The chemical problem at this site is how to cover aromatic and aliphatic side chains that sit among polar loops and charged groups. A binder gains by shielding the greasy parts from water, but any polar group it buries along the way needs a new partner. The target is a NusG-like N-terminal domain-containing protein from Bacteroidota.

Target sequence: MTKENTWKVVYIASRQEKKVALQLQREEIDHFLPLYKKLSQWSDRKKWVDTPLFNGYLFVRPTDLQRDKILELNGVVAYVRYNKDDAQVQDKEIEIIKTVLSSGYSLETISKPDDFEVGEQVLVTEGPLKGQKVDIIRQNNEKHFLVSFDTLGQSIKIELPYQIFKKRN

Starting binder, a 68-residue minibinder: QPPPLDFREMEAAARSPEGMFAYARKRGFNEDDIEDLRKALSFAKTDEEKQNFFYFHIFIVYLAQLNQ

Co-folded model of the target and the binder:
């Protein structure tokens, strides 16, 4: 038995992420469902909707006794595995992801930014991610770039509004 | 520390399942790890989902490698 629980990752059946998170909460199992706010068009207005960052995935920090119980929950498919064991994530990486996601963005329609190039490293100058260095991977649409974060080893792809970047001199 | 992820390389690799597996092997995946990746990709219903599962799986393994 280890003395310290580690973060692990489970695959979740399509569109079951929030339901599994609720089950984990009721079982008092430590977990993290990364959600970001997405502006969605509804019939008579726009509405902010909490949206899973990674569709089909959820972070858990089980005890050894809880590990197999999690697999029995409706909607849980399997653990992510690596090197003949459950893939493990450090607390510090989880906290970085939480900080990225807790930032919340409220952005209006934005003119296309023509000055950034794919592969360029830029500094986030506004909002909760201020001070993070990111690489531009591609432009997804007129309002957003797909970027990666230096502090996560360029590991996370997130759509971010171009207006929070400042081109470096 | 494992080398940082290169998303340009990953995006090029993600154009086919063969490219995804080749990239994973380059990242140190053995055949058991490749089979785990293949299983993960089997949950995807579209090419876009498959690419996102590939990116996420590689990302999680990278974080796990940082803990080694």
């Amino acid at each position: 038995m280890t003395k310290e629980n580690t973060w692990k990752v489970v695959y979740i059946a399509s569109r079951q992420e929030k339901k599994v998170a609720l089950q984990l909460q009721r079982e008092e199992i430590d977990h993290f469902l990364p959600l970001y706010k997405k502006l969605s068009q509804w019939s008579d207005r726009k509405k902010w909707v909490d949206t899973p960052l990674f569709n089909g995935y959820l972070f858990v920090r089980p005890t050894d006794l809880q590990r197999d119980k999690i697999l029995e929950l409706n909607g849980v498919v399997a653990y992510v595995r690596y090197n003949k064991d459950d893939a493990q994530v450090q607390d510090k990486e989880i906290e970085i992801i939480k900080t990225v996601l807790s930032s919340g963005y409220s952005l209006e329609t934005i003119s296309k930014p023509d000055d950034f190039e794919v592969g360029e490293q830029v500094l986030v100058t506004e909002g909760p991610l201020k001070g993070q260095k990111v690489d531009i991977i591609r432009q997804n649409n007129e309002k957003h770039f797909l970027v990666s974060f230096d502090t996560l080893g360029q590991s996370i792809k997130i759509e971010l509004p171009y207006q929070i970047f400042k081109k470096r001199n | 520390q494992p080398p940082p992820l290169d998303f340009r390389e990953m995006e090029a690799a993600a154009r086919s399942p063969e490219g995804m597996f080749a990239y994973a092997r380059k990242r140190g995946f053995n055949e058991d790890d490749i089979e785990d990746l293949r299983k993960a990709l089997s949950f995807a219903k579209t090419d876009e989902e498959k690419q996102n599962f590939f990116y996420f799986h590689i990302f999680i393994v990278y974080l796990a490698q940082l803990n080694q």

Every structure and every verdict below comes from calculation, with nothing measured at the bench.

The starting binder docks through helices 3 and 4. Helix 3 lies against target Tyr11, Val77 and the stretch from Arg81 to Asn83, while helix 4 runs from target Phe54 and Tyr57 past Val9 to Val89 and Gln90. Each trial makes one mutation in the working design, meaning the best binder so far, and is compared with it.

Trial 1, p.Tyr55Trp, is predicted to be neutral. Neither ring makes steady contact with the target from this position in helix 4, so the larger one apparently has nothing to cover. The pose shifts and binder Glu49 picks up a hydrogen bond to the backbone of target Ser14, without a net benefit. Tyr55 stays.

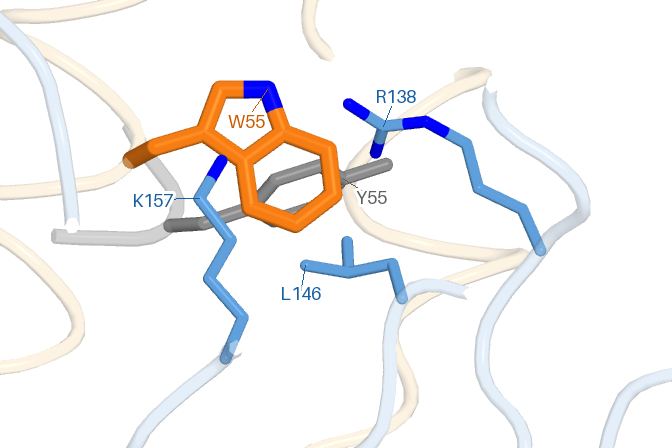
p.Tyr55Trp near target Arg138, Leu146 and Lys157, with the old side chain gray, the new one orange and target residues blue. The close-ups each come from a single predicted structure, whose polar contacts are dashed; a bond that most other predictions lack is treated as absent in the text.

Trial 2, p.Pro4Gly, leaves predicted affinity about where it is. Pro4, in the binder's N-terminal loop, has no stable partner, and glycine only grazes target Gly153 in a shifted pose. Trading a rigid residue for a flexible one seems to matter little here, and the proline is kept.

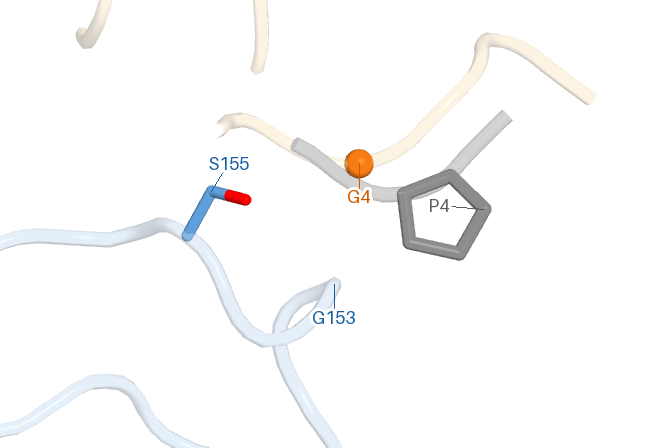
p.Pro4Gly with target Gly153 and Ser155.

In trial 3, p.Phe53Trp, the calculation shows no real preference. Phe53 in helix 4 rests on target Tyr57. Tryptophan also reaches target Tyr11 and Gly56, and its backbone hydrogen-bonds to Tyr57, with the binder sitting somewhat differently. The wider contact brings no predicted gain, so Phe53 remains.

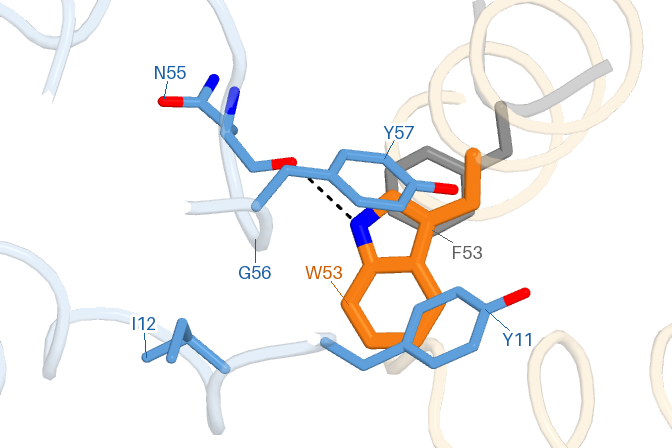
p.Phe53Trp with target Tyr11, Gly56 and Tyr57.

Trial 4, p.Asn67Asp, also makes little difference to predicted binding. Asn67, near the end of helix 4, lies against target Gln90 and hydrogen-bonds to it. Aspartate keeps the packing and bonds to the Gln90 backbone, but brings a negative charge close to target Glu93. Any repulsion is probably mild or offset, and the mutation is not adopted.

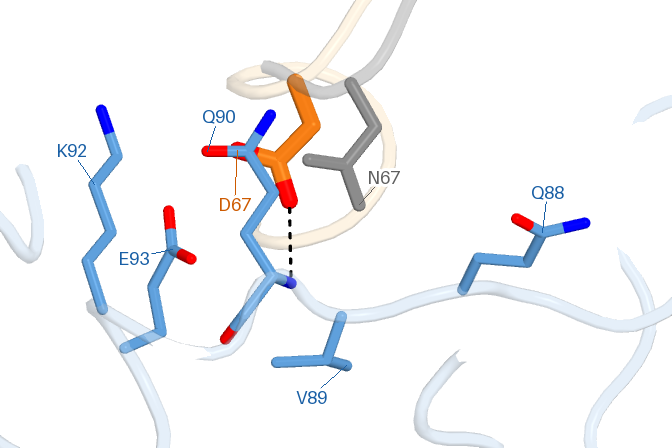
p.Asn67Asp with target Gln90 and Glu93.

Trial 5, p.Asp36Asn, makes predicted binding much stronger. Asp36 in helix 3 simply leans on target Arg81. Asparagine nestles among target Tyr11, Val80 and Arg81, hydrogen-bonds to the backbone of Tyr79 and Arg81, and bonds to Tyr11 through both its side chain and its own backbone. Elsewhere, binder Lys39 gains target Val77, binder Glu49 bonds to target Ser14, and binder Phe53 reaches target Gly56.

The two side chains are nearly the same shape, so the likely explanation is chemical. A carboxylate can only accept hydrogen bonds and is costly to strip of water, whereas a neutral amide both donates and accepts, which suits exposed backbone. The Asn36 variant becomes the working design.

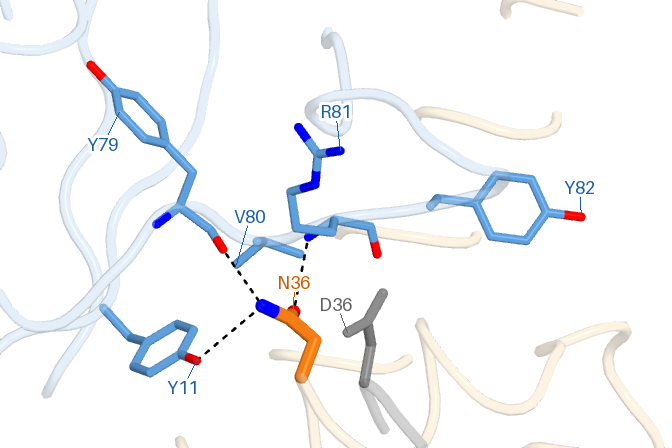
p.Asp36Asn with target Tyr11, Tyr79, Val80 and Arg81.

Trial 6, p.Gln65Met, is strongly disfavored by the calculation. Gln65 in helix 4 both packs against target Tyr82 and hydrogen-bonds to it, and methionine preserves only the packing. The backbone bond from binder Asn36 to target Tyr11 also goes, as do binder Phe7's contacts with target Gln154 and Ser155. Tyr82 appears to need a polar partner here, so Gln65 is retained.

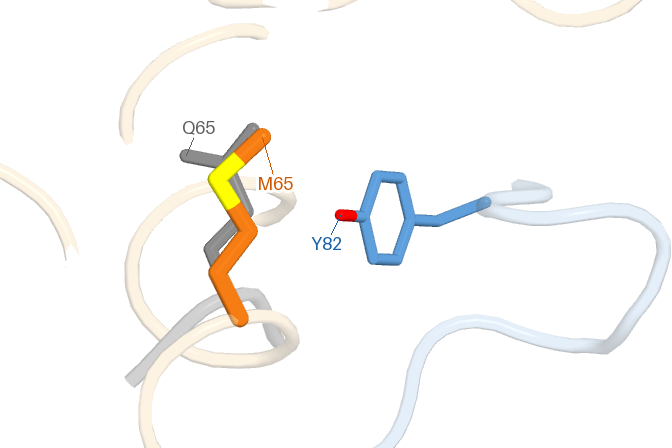
p.Gln65Met with target Tyr82.

With trial 7, p.Ile58Tyr, predicted affinity is much lower. Neither residue touches the target steadily, so direct contacts do not explain this. Binder Asn36 loses target Val80 and its backbone bond to Tyr11, while binder His57 switches its hydrogen bond from target Tyr57 to Tyr11. The bulky ring may disturb how helix 4 packs within the binder. Ile58 stays.

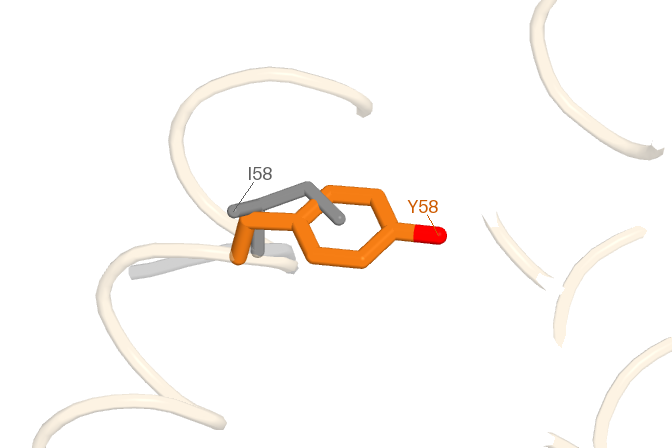
p.Ile58Tyr, with no target residue close enough to be drawn.

Trial 8, p.Ala40Glu, is predicted to be highly deleterious. Ala40 sits against target Tyr11, one helical turn from binder Asn36. Glutamate forms hydrogen bonds to target Tyr11 and Tyr57, but the pose moves and Asn36 loses its bonds to Tyr11 and the Tyr79 backbone. A long, charged side chain seems to make its own bonds at the expense of more valuable ones, and the alanine is kept.

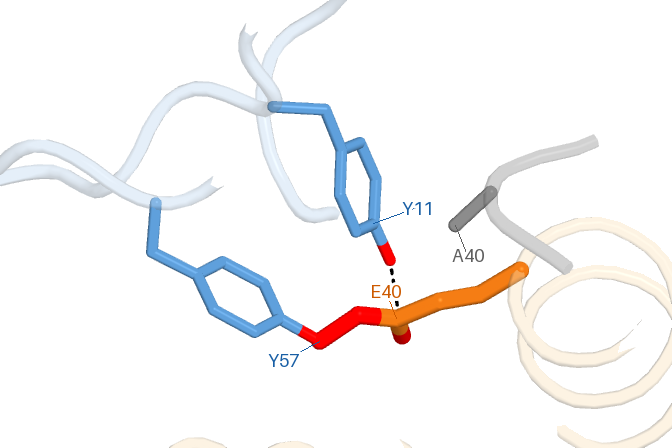
p.Ala40Glu with target Tyr11 and Tyr57.

Trial 9 puts p.Phe53Trp into the Asn36 design, and predicted binding is far weaker. Phe53 by now lies across target Asn55, Gly56 and Tyr57, with a backbone hydrogen bond to Tyr57. Tryptophan adds target Tyr11 and a bond to the Asn55 backbone but gives up the Tyr57 bond, and binder Phe7 leaves target Gln154 and Ser155.

The same mutation is neutral in trial 3, so context matters. Perhaps there is less room for an indole once Asn36 is settled against Tyr11. The working design is unchanged.

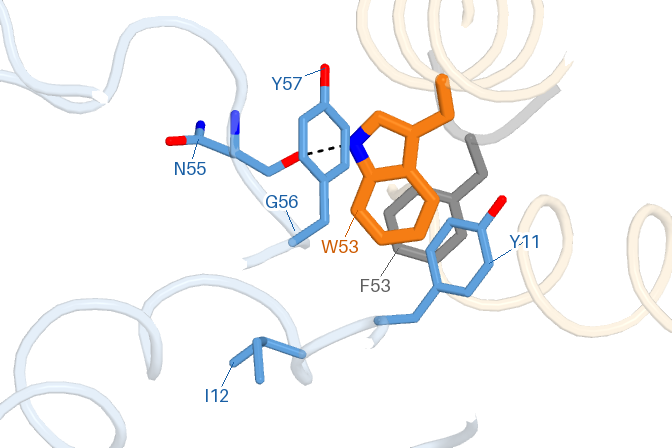
p.Phe53Trp with target Tyr11, Asn55, Gly56 and Tyr57.

For trial 10, p.Ala64Leu, the result is a large drop in predicted affinity. Ala64 in helix 4 meets target Ala87, and leucine touches Tyr82 as well. The binder shifts, its Asn30 and Asp32 engaging target Asn83 and Lys84 while its Phe7 comes away from target Gln154, Ser155 and Lys157. Leucine probably wedges into a gap sized for a methyl group, so Ala64 remains.

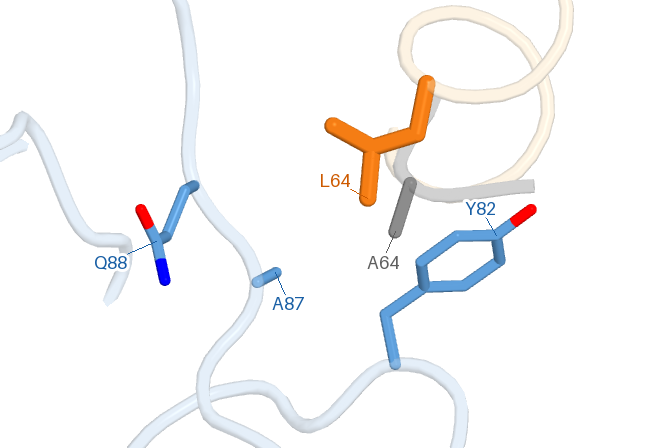
p.Ala64Leu with target Tyr82 and Ala87.

Trial 11, p.Tyr62Met, is disfavored by the calculation. Tyr62 in helix 4 lies on target Gly153, whereas methionine finds no lasting contact, and binder Phe7 again loses target Gln154 and Ser155. Glycine leaves the backbone exposed, and a flat ring plausibly covers it better than a flexible chain does. Tyr62 is kept.

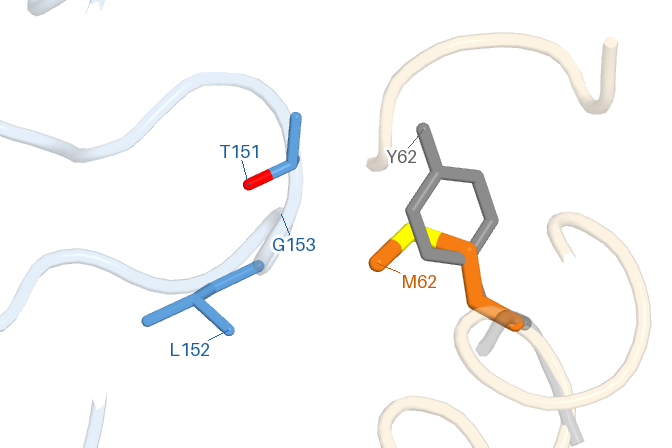
p.Tyr62Met with target Leu152 and Gly153.

Trial 12, p.Asn52Tyr, weakens predicted binding sharply. Asn52 in helix 4 has no steady target partner. Tyrosine packs against target Phe54 and Asn55 and hydrogen-bonds to the backbone of Leu53 and Phe54. However, binder Glu49 loses its bond to target Ser14, and binder Phe7 loses target Gln154 and Ser155. Accommodating the ring may cost more than it returns, although the contacts do not settle the cause. Asn52 stays.

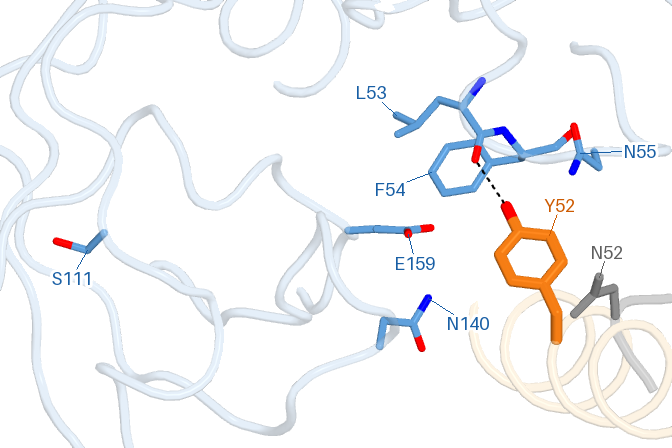
p.Asn52Tyr with target Leu53, Phe54 and Asn55.

In trial 13, p.Phe53Leu, predicted affinity is lower. Leucine keeps the packing and backbone bond with target Tyr57 but no longer covers Asn55 or Gly56. Binder Lys39 also loses target Val77, and binder Glu49 loses its bond to Ser14. The smaller side chain seems to give up surface without supplying anything in exchange, and it is not carried forward.

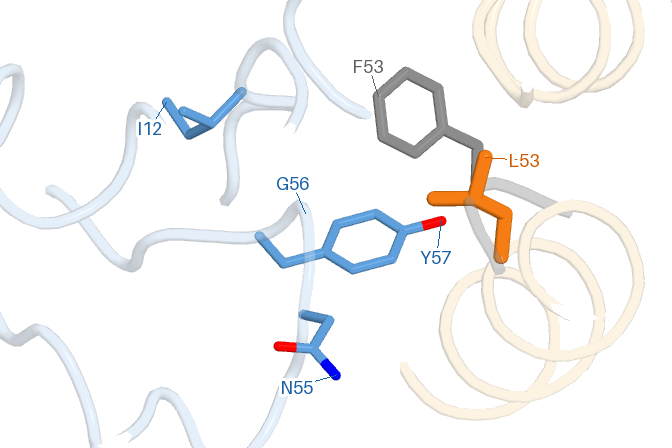
p.Phe53Leu with target Asn55, Gly56 and Tyr57.

Trial 14, p.Lys39Phe, is heavily disfavored by the calculation. Lys39 in helix 3 lies along target Tyr11 and Val77. Phenylalanine keeps both and adds Ala78, but the pose changes, and binder Asn36 loses target Val80 and hydrogen bonds to Tyr11 and the Tyr79 backbone. Lysine's flexible chain can probably supply nonpolar contact without displacing its neighbor, which a rigid ring cannot. Lys39 is retained.

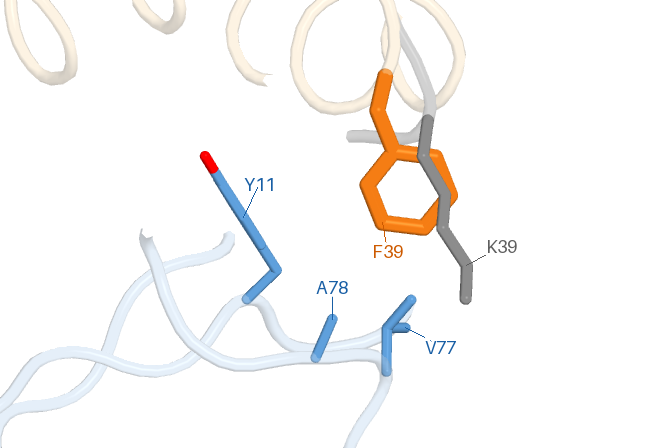
p.Lys39Phe with target Tyr11, Val77 and Ala78.

Trial 15, p.Lys45Glu, is predicted to be beneficial. Lys45, in the loop between helices 3 and 4, holds a positive charge near target Arg15. Glutamate forms a salt bridge with that arginine and packs against Ser14, so the gain most likely comes from turning repulsion into attraction. Binder Phe7 loses target Gln154, Ser155 and Lys157 here too, which cautions against blaming its contacts for the earlier declines. Glu45 joins Asn36 in the working design.

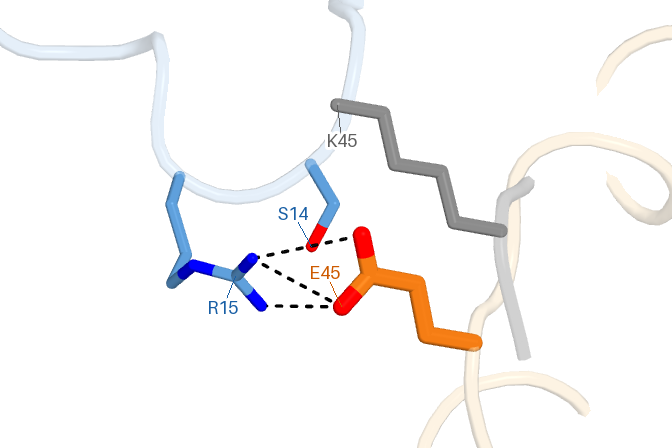
p.Lys45Glu with target Ser14 and Arg15.

Trial 16, p.Asn36Ala, leaves predicted binding much weaker. The asparagine's hydrogen bonds to target Tyr11, Tyr79 and Arg81 vanish, and alanine only brushes Tyr11 and Arg81. The pose shifts, and binder Lys39 and Glu49 lose contacts too. Together with trial 5, this suggests that removing aspartate's charge is not enough and that the amide itself does the work. Asn36 stays.

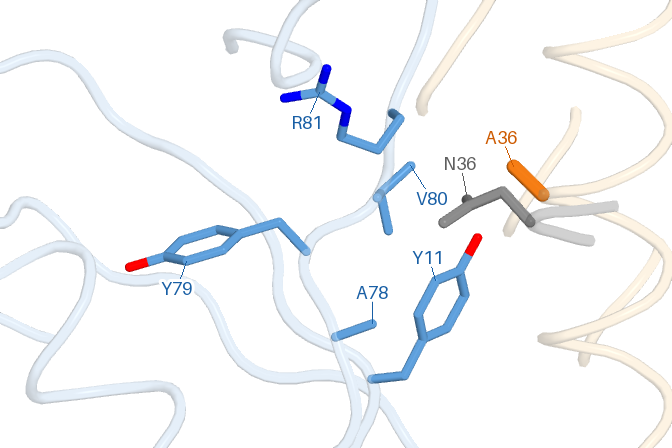
p.Asn36Ala with target Tyr11, Tyr79, Val80 and Arg81.

Trial 17, p.Phe53Arg, raises predicted affinity. Like leucine, arginine gives up target Asn55 and Gly56 while keeping the packing and backbone bond with Tyr57. Unlike leucine, it also hydrogen-bonds to the backbone of target Ile12. Binder Gln68 loses its contact with target Tyr82.

A slender chain with a donor at its tip apparently reaches a partner that phenylalanine, leucine and tryptophan all leave unused. Arg53 enters the working design.

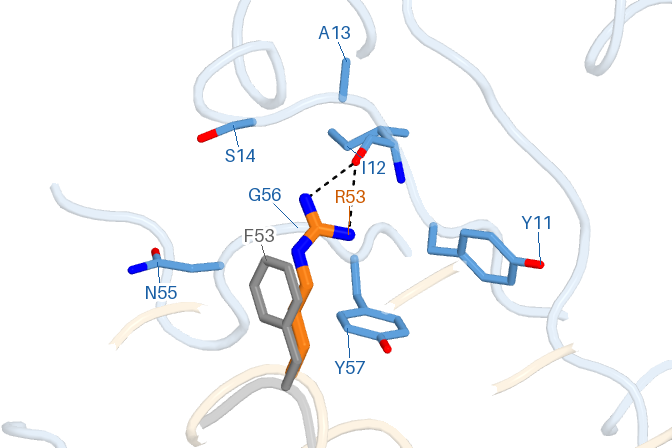
p.Phe53Arg with target Ile12, Asn55, Gly56 and Tyr57.

Trial 18, p.Arg8Ser, is predicted to be neutral. Arg8 in helix 1 touches target Pro113, and serine makes no steady contact. This peripheral interaction seems to contribute little, and Arg8 is left in place.

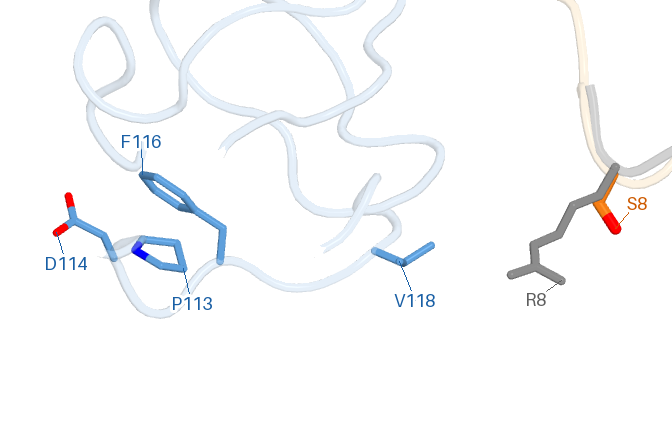
p.Arg8Ser with target Pro113 and Phe116.

The best design overall is p.Asp36Asn/p.Lys45Glu/p.Phe53Arg. Its predicted binding is much stronger than that of the starting binder, and its interface is modelled with confidence.

Final sequence: QPPPLDFREMEAAARSPEGMFAYARKRGFNEDDIENLRKALSFAETDEEKQNRFYFHIFIVYLAQLNQ

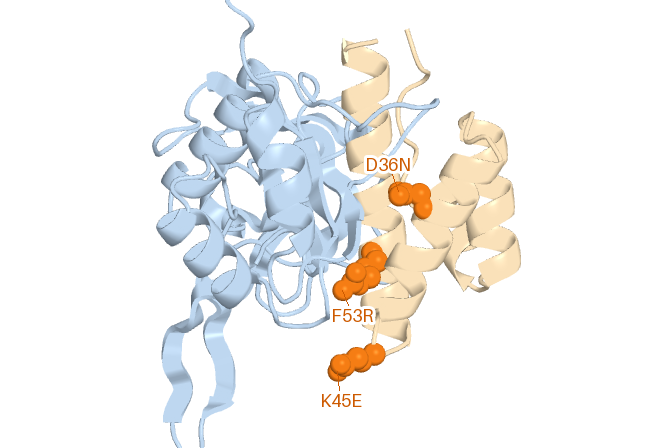
The final complex, with the target pale blue, the binder pale orange and the side chains that differ from the start shown as orange spheres.

Against this target, the predictions favor well-placed polar groups around a nonpolar core. Above all, they favor an amide at binder position 36, bonded to target Tyr11 and the backbone of Tyr79 and Arg81. They also favor an acid at 45 facing target Arg15, a long donor at 53 reaching the target Ile12 backbone, a hydrogen-bonding side chain at 65 for target Tyr82, and an aromatic ring at 62 over target Gly153. Binder Phe43, Phe56, Phe59, Ile60, Val61 and Leu63 supply hydrophobic packing in the model, although no trial tests them.

What the predictions mostly disfavor is added bulk. Binder positions 40 and 64 do better with alanine and 39 with flexible lysine, while tyrosine at 52 or 58, or tryptophan at 53 alongside Asn36, carries a heavy predicted cost. The changes tried at 4, 8, 55 and 67 matter little. Avoid a positive charge beside target Arg15, and be wary of any new contact that pulls binder Asn36 away from its partners.